Engineer: Which surface does this nanobody cover on its target, a DUF937 domain-containing protein from Hyphomicrobiales?
Target sequence: MNELVSRVAENVGIAPDVAEKAIGMMLGFLQREADDGAVAKMIEAIPGASELVAKFNGEGAGSGGLLGGLMASFGGGVMALGQQLMSQGLGMGEITGLAKETMAVAREHAGDEVVDTVIASVPGLSQFV
Starting nanobody: EVQLVESGGGLVQPGGSLRLSCTTSTSTFSLYVVGWYRQAPGKQRELVASILTDGTTEYADSMKGRFTISRDNARNTVFLEMNNLTTEDTAVYYCNAFNPDRTGRDADYWGQGTQVTVSS

Here is the predicted structure of the unmutated complex.
């Protein structure tokens, strides 16, 4: 269990396997929607984050990948991600808590400038982090 | 506790229009992200449109530019304008209000829904 999954699960109060999947879904969303350079730096800096993205967004995107298939029908906004996470059993407060804690961990590893660039590049994301 | 009341549903012919309203008694509705969802019988609830606290709007692709969400914070009301309705739009429409500064289980609230029926 990596630090990111452990902190999110503990601080939000959700099961570790739920946290792992939700974080992977959120990071994959950011890869598609946020500034390419900033999000790559952020994911590279967080231990284990690239593995989570690959696990939940890898082969099968567009053909069977959870995030790829779902995002194709909603156009990729922050509320579309929220709906997908709610379908996994999360309430909106848990989703917001997950987003805030994930970005907190990201700031610790990648620095505020990188994370701020990621957040600013996604319409509406700043309200949730 | 926030209570949400949807209104404006009803029976309409194909090609028709309806305006749904979601109203609350809380004076802080401007702090909420508001979404319209719908659920047809036997189907999962789906996001239709959302309006964020900064006025940013999002729409499901299937709405094809037929729906418009807007908010009037002075009246604590969010609207969904629905045009060129088809029988596939028949569903119960729900309003969800979410305060993005809150975490945990009490961060969002749902209305009881308003029925929209599109039938000739």
């Amino acid at each position: 269990m990596n630090e990111l999954v452990s902190r999110v699960a503990e601080n939000v109060g959700i099961a570790p396997d739920v946290a792992e999947k939700a974080i992977g879904m959120m990071l994959g969303f950011l890869q598609r929607e946020a500034d390419d350079g900033a999000v790559a730096k952020m994911i590279e800096a967080i231990p284990g984050a690239s593995e989570l993205v690959a696990k939940f967004n890898g082969e099968g995107a567009g053909s069977g990948g959870l995030l790829g298939g779902l995002m194709a029908s909603f156009g990729g906004g922050v509320m579309a991600l929220g709906q997908q996470l709610m379908s996994q059993g999360l309430g909106m407060g848990e989703i917001t808590g997950l987003a805030k804690e994930t970005m907190a961990v990201a700031r610790e590893h990648a620095g505020d400038e990188v994370v701020d660039t990621v957040i600013a590049s996604v319409p509406g994301l700043s309200q949730f982090v | 506790e926030v209570q949400l009341v949807e209104s404006g549903g009803g029976l309409v012919q194909p090609g028709g229009s309806l305006r749904l309203s979601c109203t609350t008694s809380t004076s802080t509705f401007s702090l909420y992200v508001v979404g319209w969802y719908r659920q047809a019988p036997g189907k999962q609830r789906e996001l239709v449109a959302s309006i964020l606290t900064d006025g940013t709007t999002e729409y499901a692709d299937s709405m094809k530019g037929r729906f418009t969400i807007s908010r009037d914070n002075a009246r604590n009301t969010v609207f969904l304008e629905m045009n060129n309705l088809t029988t596939e739009d028949t569903a119960v429409y729900y309003c969800n209000a979410f305060n993005p500064d809150r975490t945990g289980r009490d961060a969002d609230y749902w209305g009881q829904g308003t029925q929209v029926t599109v039938s000739s």

Analyst: It covers helical patches around the target's Met79, Met92 and Phe128, plus neighbouring glycine-rich loop residues. Numbering is sequential along each chain, without antibody conventions. All structures and binding effects here are model predictions, not experimental findings.

Engineer: Is the nanobody's Phe98Ile mutant predicted to be better, worse or tied?

Analyst: Better, so it becomes the parent sequence. In CDR3, Phe98 lies against the target's Met92, Thr96 and Phe128, while isoleucine meets Met79 and Met92. The smaller hydrophobic group may fit better between the methionines, even though the binder loses Gly104's hydrogen bond to target Gly93 and Arg105's salt bridge to target Glu94.

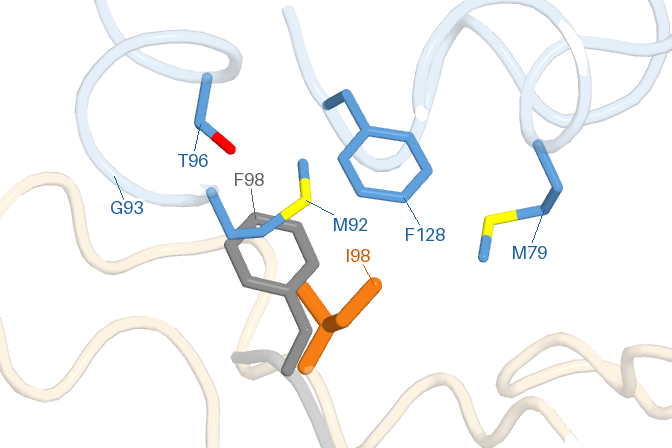
Phe98Ile, with the old side chain gray, the new one orange, and target residues including Met79, Met92 and Phe128 blue. Here and below, any dashes link polar atoms that lie close in one sampled model; the text counts only contacts that most of the models share.

Engineer: Would Pro100Gln bind less well than the parent sequence?

Analyst: Yes, much less well in the prediction. This CDR3 proline rests on the target's Phe128. Glutamine also reaches Gln127, but binder Arg45 loses a backbone hydrogen bond to target Gln83. A long, flexible polar group may suit the aromatic surface poorly.

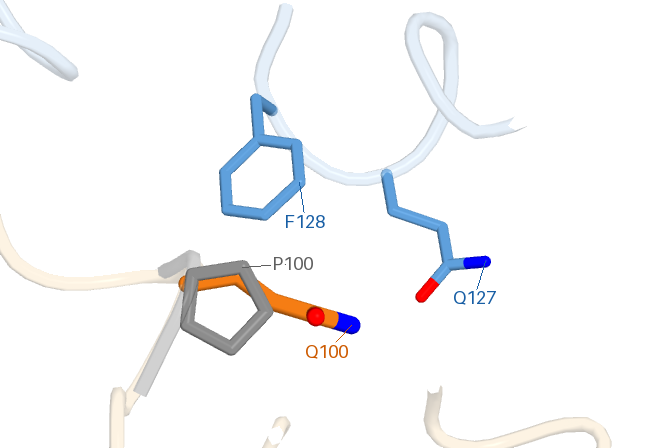
Pro100Gln beside target Gln127 and Phe128.

Engineer: Do Glu58Asp, Ile98Gly and Pro100Arg together improve affinity?

Analyst: No, predicted affinity drops sharply, with no reliable binding arrangement. The swaps shorten CDR2's Glu58, which hydrogen-bonds to the target's Met79 backbone, remove the isoleucine between the methionines, and replace the proline with a charged residue. Their effects can't be separated.

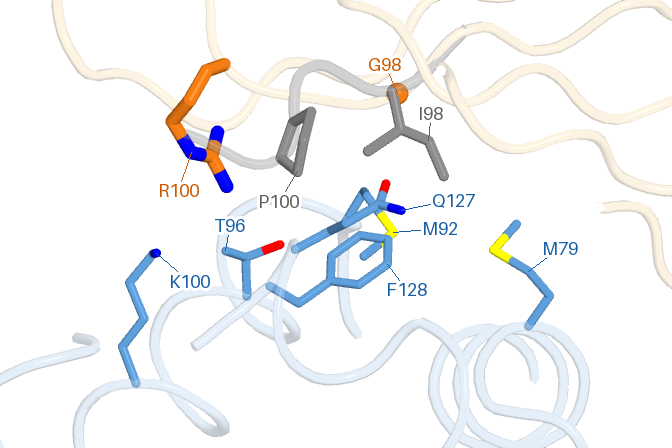
Pro100Arg and Ile98Gly laid onto the parent's pose, near target Met79, Met92 and Phe128.

Engineer: What does Pro100Val do to binding strength?

Analyst: Predicted strength decreases. Valine keeps the target's Phe128 and adds Gln127, so lost contacts don't explain it. Proline's ring may help hold the loop in shape.

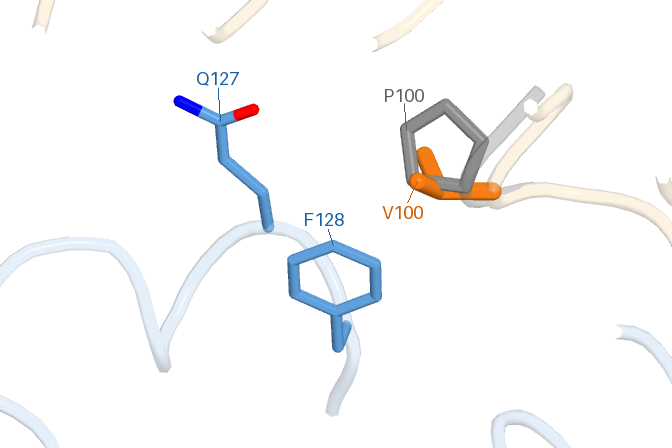
Pro100Val next to target Gln127 and Phe128.

Engineer: How would you class Thr103Ser: better, worse or a tie?

Analyst: Worse, as modelled. CDR3's Thr103 sits against Thr96, Gly97 and Lys100 on a target helix, whereas serine only grazes Gly93 and Gly97. Threonine's methyl group probably fills the shallow space beside the glycine.

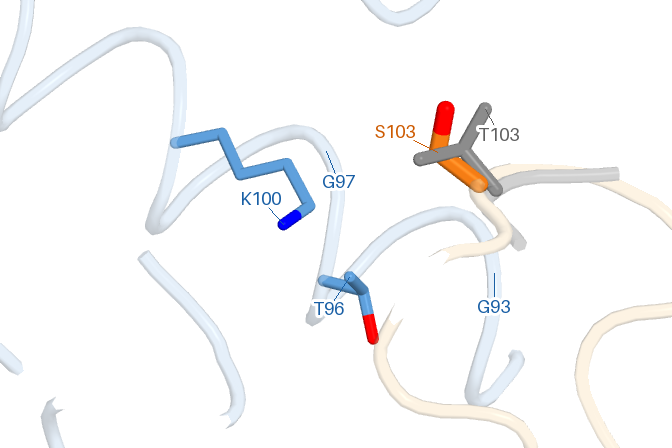
Thr103Ser with target Gly93, Thr96, Gly97 and Lys100.

Engineer: Would combining Thr53Asn, Glu58Val and Thr103Asn weaken binding?

Analyst: Yes, greatly, according to the prediction, which settles on no dependable pose. CDR2's Thr53 normally hydrogen-bonds to the target's Gln127, valine lacks Glu58's carboxylate for binding the target backbone, and the helix contact at 103 changes too. Any of these could contribute.

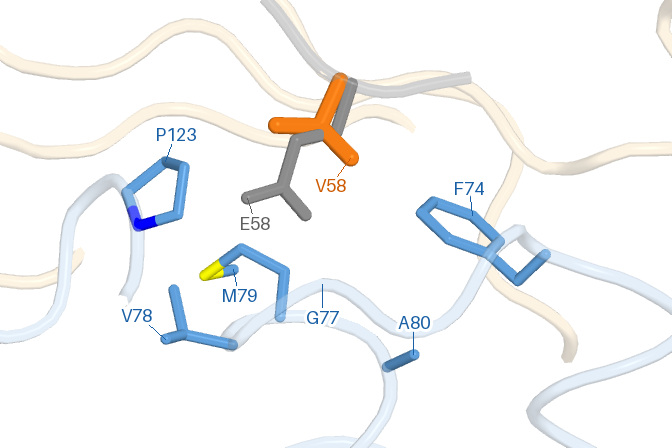
Glu58Val laid onto the parent's pose, near target Gly77, Val78, Met79 and Ala80.

Engineer: Does Thr103Tyr raise affinity?

Analyst: No, computed affinity falls steeply. Tyrosine keeps threonine's partners, adds the target's Gly93 and hydrogen-bonds to its Glu101, while binder Pro100 gains a backbone hydrogen bond to target Lys100. These gains don't explain the fall, though the ring may be too bulky here.

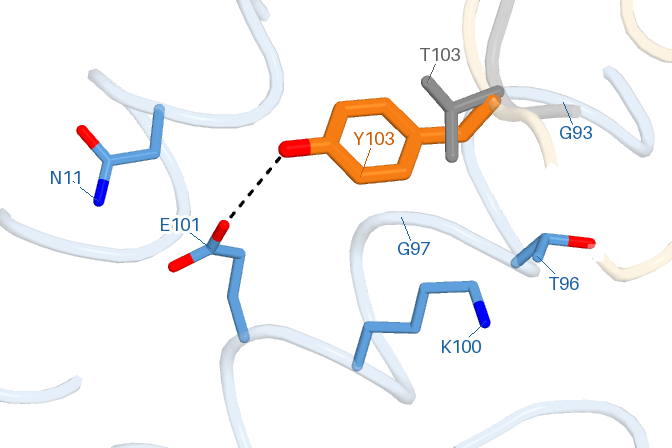
Tyr103 replacing threonine beside target Thr96, Gly97, Lys100 and Glu101.

Engineer: What is the impact of Asp54Gln, Arg102Asn and Asp108Val?

Analyst: Predicted binding weakens greatly, and the complex becomes uncertain. In the parent sequence, CDR2's Asp54 brushes the target's Gln127. In CDR3, Arg102 skims its Gly93 and Thr96, and Asp108 leans on its Met92. Three charges vanish together, so no single swap can be blamed.

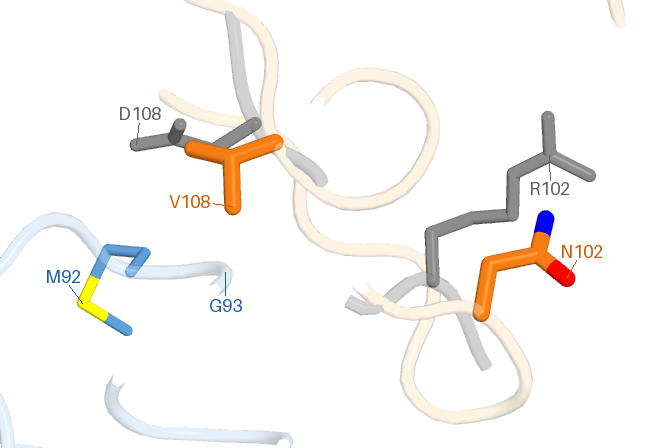
Asp108Val and Arg102Asn near target Met92 and Gly93.

Engineer: Better, worse or tied for Pro100Thr?

Analyst: A predicted tie, so proline stays. Threonine keeps the target's Phe128, contacts Gln127 and hydrogen-bonds to that residue's backbone. This bond, which the similarly shaped valine cannot make, may offset losing the ring.

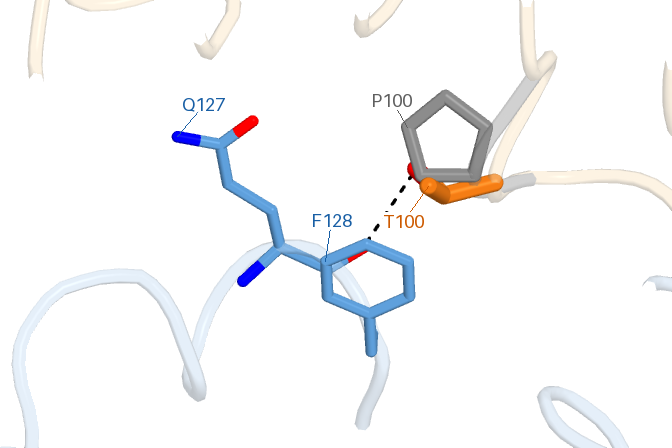
Pro100Thr alongside target Gln127 and Phe128.

Engineer: Would a mutant with Leu52Gln, Asp54Tyr and Ala107Ile bind less well?

Analyst: Yes, far less well in the model, with no trustworthy placement. CDR2's Leu52, which meets the target's Gly124 and Gln127, turns polar. Bulk is also added at 54 near target Gln127, and at CDR3's 107 against target Met92. Lost hydrophobic contact and crowding are both plausible.

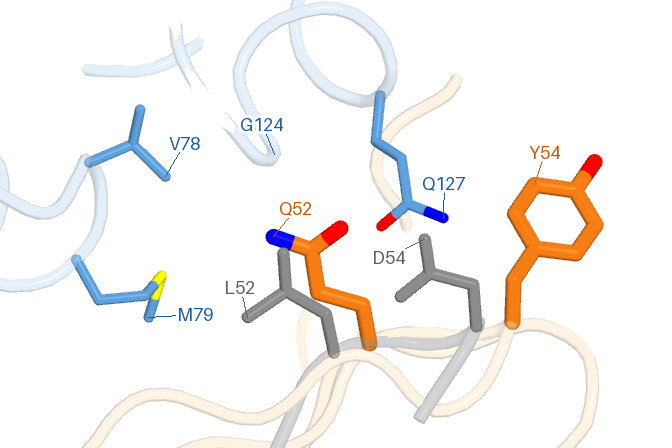
Leu52Gln and Asp54Tyr with target Val78, Met79, Gly124 and Gln127.

Engineer: Does affinity improve with Ser50Gly, Asp101Arg and Arg102Glu?

Analyst: Yes, predicted affinity improves, and all three enter the parent sequence. Glycine at CDR2's 50 largely gives up serine's contact with the target's Met79. Binder Leu52 gains Val78 and Met79, while Ile98 loses Met79. In CDR3, 101 has no steady partner either way, and 102 still only skims target Gly93 and Thr96. Repacking around Met79 may help, but no swap is isolated.

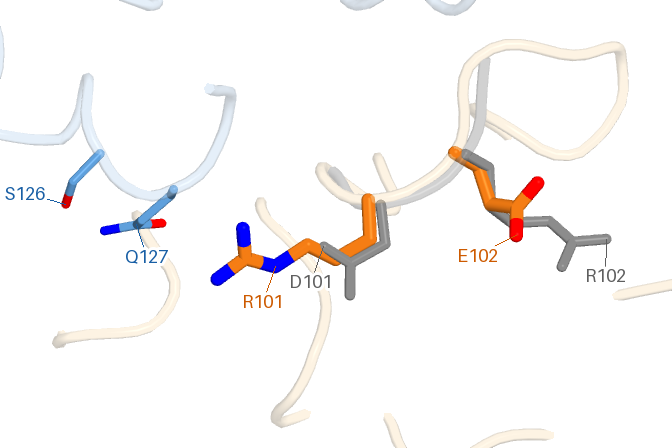
Arg102Glu and Asp101Arg with target Ser126 and Gln127.

Engineer: How does Pro100Leu affect binding strength?

Analyst: Computed strength decreases sharply. Leucine touches the target's Gln127 and Phe128, as proline now does. Binder Leu52 gains Gln127, but Thr53 stops nestling against it and Thr103 loses target Thr96. The larger side chain may displace its neighbours.

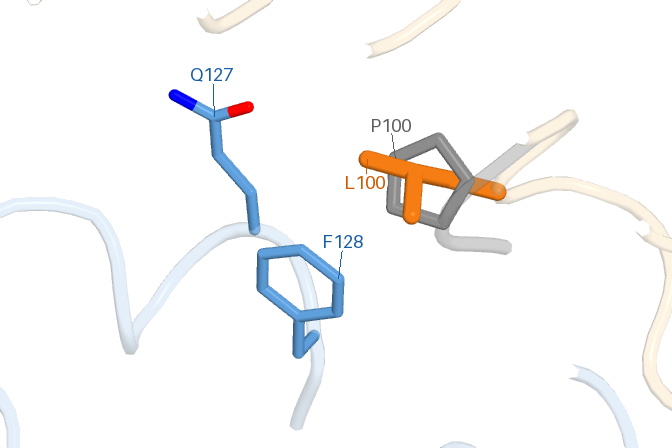
Pro100Leu against target Gln127 and Phe128.

Engineer: Does Val33Gln come out better, worse or level?

Analyst: Far worse, by prediction. This CDR1 position contacts the target's Met79 and Phe128 with either residue, though binder Thr53 loses its packing with target Gln127. A polar amide probably sits badly between two hydrophobic side chains.

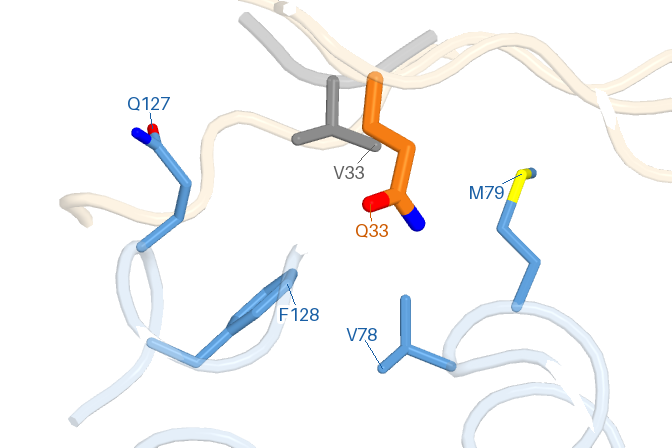
Val33Gln near target Met79, Gln127 and Phe128.

Engineer: Would Leu52Phe bind less well than the parent sequence?

Analyst: No, it is predicted to bind better and is carried forward. Leucine touches the target's Val78 and Met79, whereas phenylalanine spans Met79, Gly124, Gln127 and Phe128. The broad ring seems to bridge two patches. Binder Glu58 gains a hydrogen bond to target Gly77's backbone and Ile98 reaches Phe128, while Glu58 loses target Phe74 and Asp61 loses its backbone bond to target Ser73.

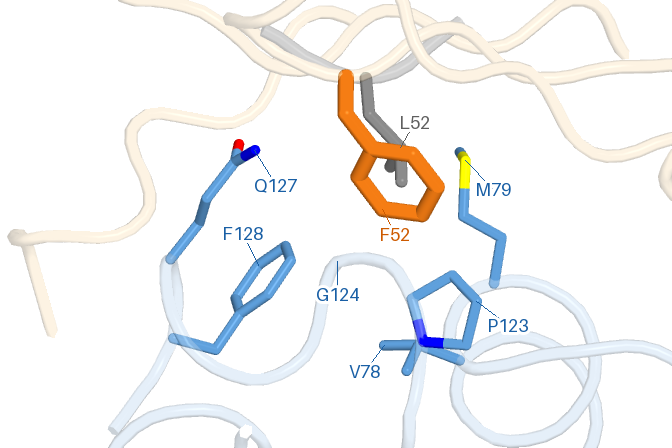
Leu52Phe among target Val78, Met79, Gly124, Gln127 and Phe128.

Engineer: Do Thr53Gln, Glu58Leu and Pro100Tyr improve affinity?

Analyst: No, expected affinity drops greatly, and no convincing pose emerges. Leucine cannot reproduce Glu58's hydrogen bonds to the target backbone from Gly77 to Ala80, and both other swaps add bulk beside the target's Gln127. Their shares of the loss are unknown.

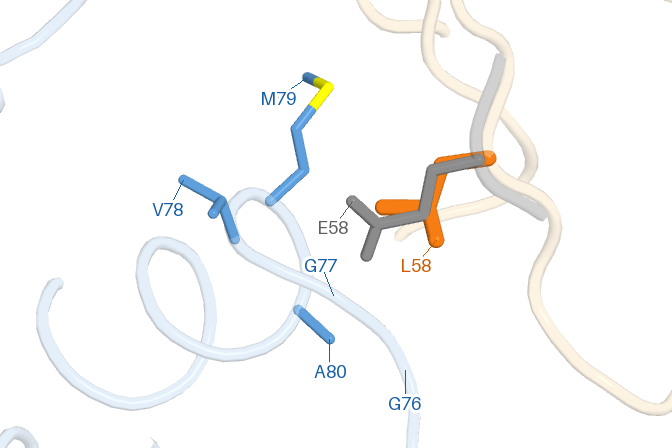
Glu58Leu laid onto the parent's pose, beside target Gly76 through Ala80.

Engineer: What effect does Thr103Asn have by itself?

Analyst: Modelled binding strength decreases. Asparagine keeps the target's Thr96 but loses Gly97 and Lys100, although binder Phe52 gains target Val78 and Trp110 gains Met86. Threonine's compact, branched shape apparently fits this helix better.

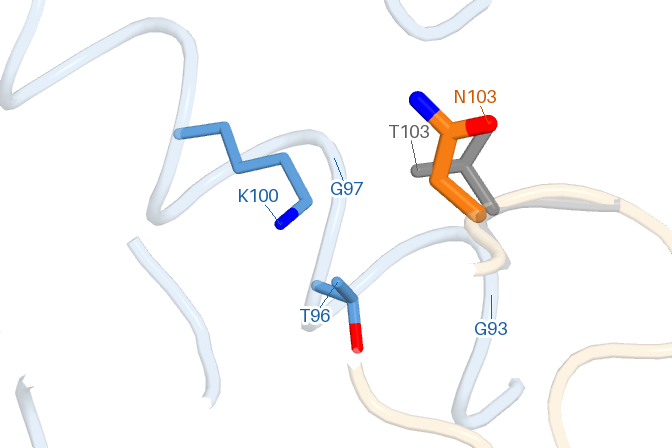
Thr103Asn facing target Thr96, Gly97 and Lys100.

Engineer: Is Ile51Val with Phe52Leu and Gly104Leu better, worse or tied?

Analyst: Far worse in the prediction. Before and after, CDR2's 51 only grazes the target's Met79, and CDR3's 104 its Gly93. Leu52 retreats to Val78 and Met79, Glu58 loses its bond to target Gly77, and Ile98 loses Phe128. That undoes the gains of Leu52Phe, though the other swaps may contribute.

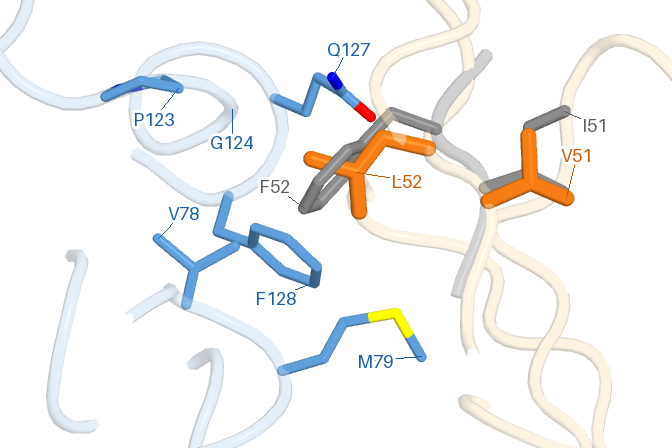
Phe52Leu and Ile51Val with target Val78, Met79, Gly124, Gln127 and Phe128.

Engineer: Which design is best overall?

Analyst: The one carrying Ser50Gly, Leu52Phe, Phe98Ile, Asp101Arg and Arg102Glu. It is predicted to bind far better than the start, and its modelled interface is confident.
Final sequence: EVQLVESGGGLVQPGGSLRLSCTTSTSTFSLYVVGWYRQAPGKQRELVAGIFTDGTTEYADSMKGRFTISRDNARNTVFLEMNNLTTEDTAVYYCNAINPRETGRDADYWGQGTQVTVSS

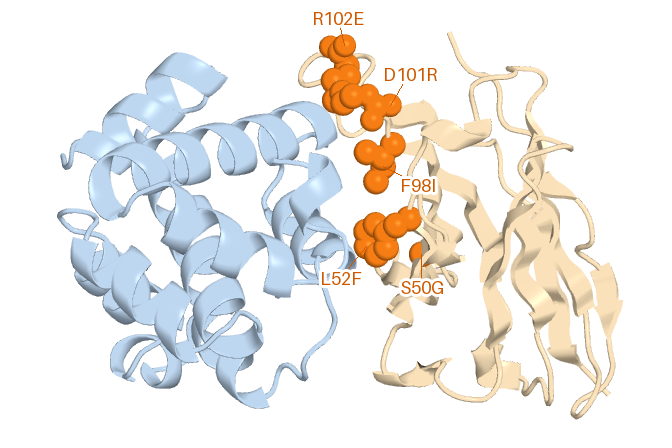
The final complex, with the target pale blue, the binder pale orange, and side chains differing from the start as orange spheres.

Engineer: So what does this target want from a binder?

Analyst: The predictions favor fitted hydrophobic side chains around the target's Met79, Met92 and Phe128: valine at binder position 33, phenylalanine at 52 and isoleucine at 98. They favor proline or threonine at 100, and threonine at 103 against the helix.

Binder Glu58 hydrogen-bonds to the target backbone from Gly77 to Ala80, and Thr53 to its Gln127. Both look worth keeping, although they change only alongside other swaps. Framework residues Tyr37 and Leu47 add contacts with target Met86, Met79 and Gln83, while binder Ala107 and Asp108 cover Met92.

The predictions argue against glutamine at 33, against glutamine, leucine or valine at 100, and against shrinking or enlarging Thr103, even when a larger side chain makes extra contacts.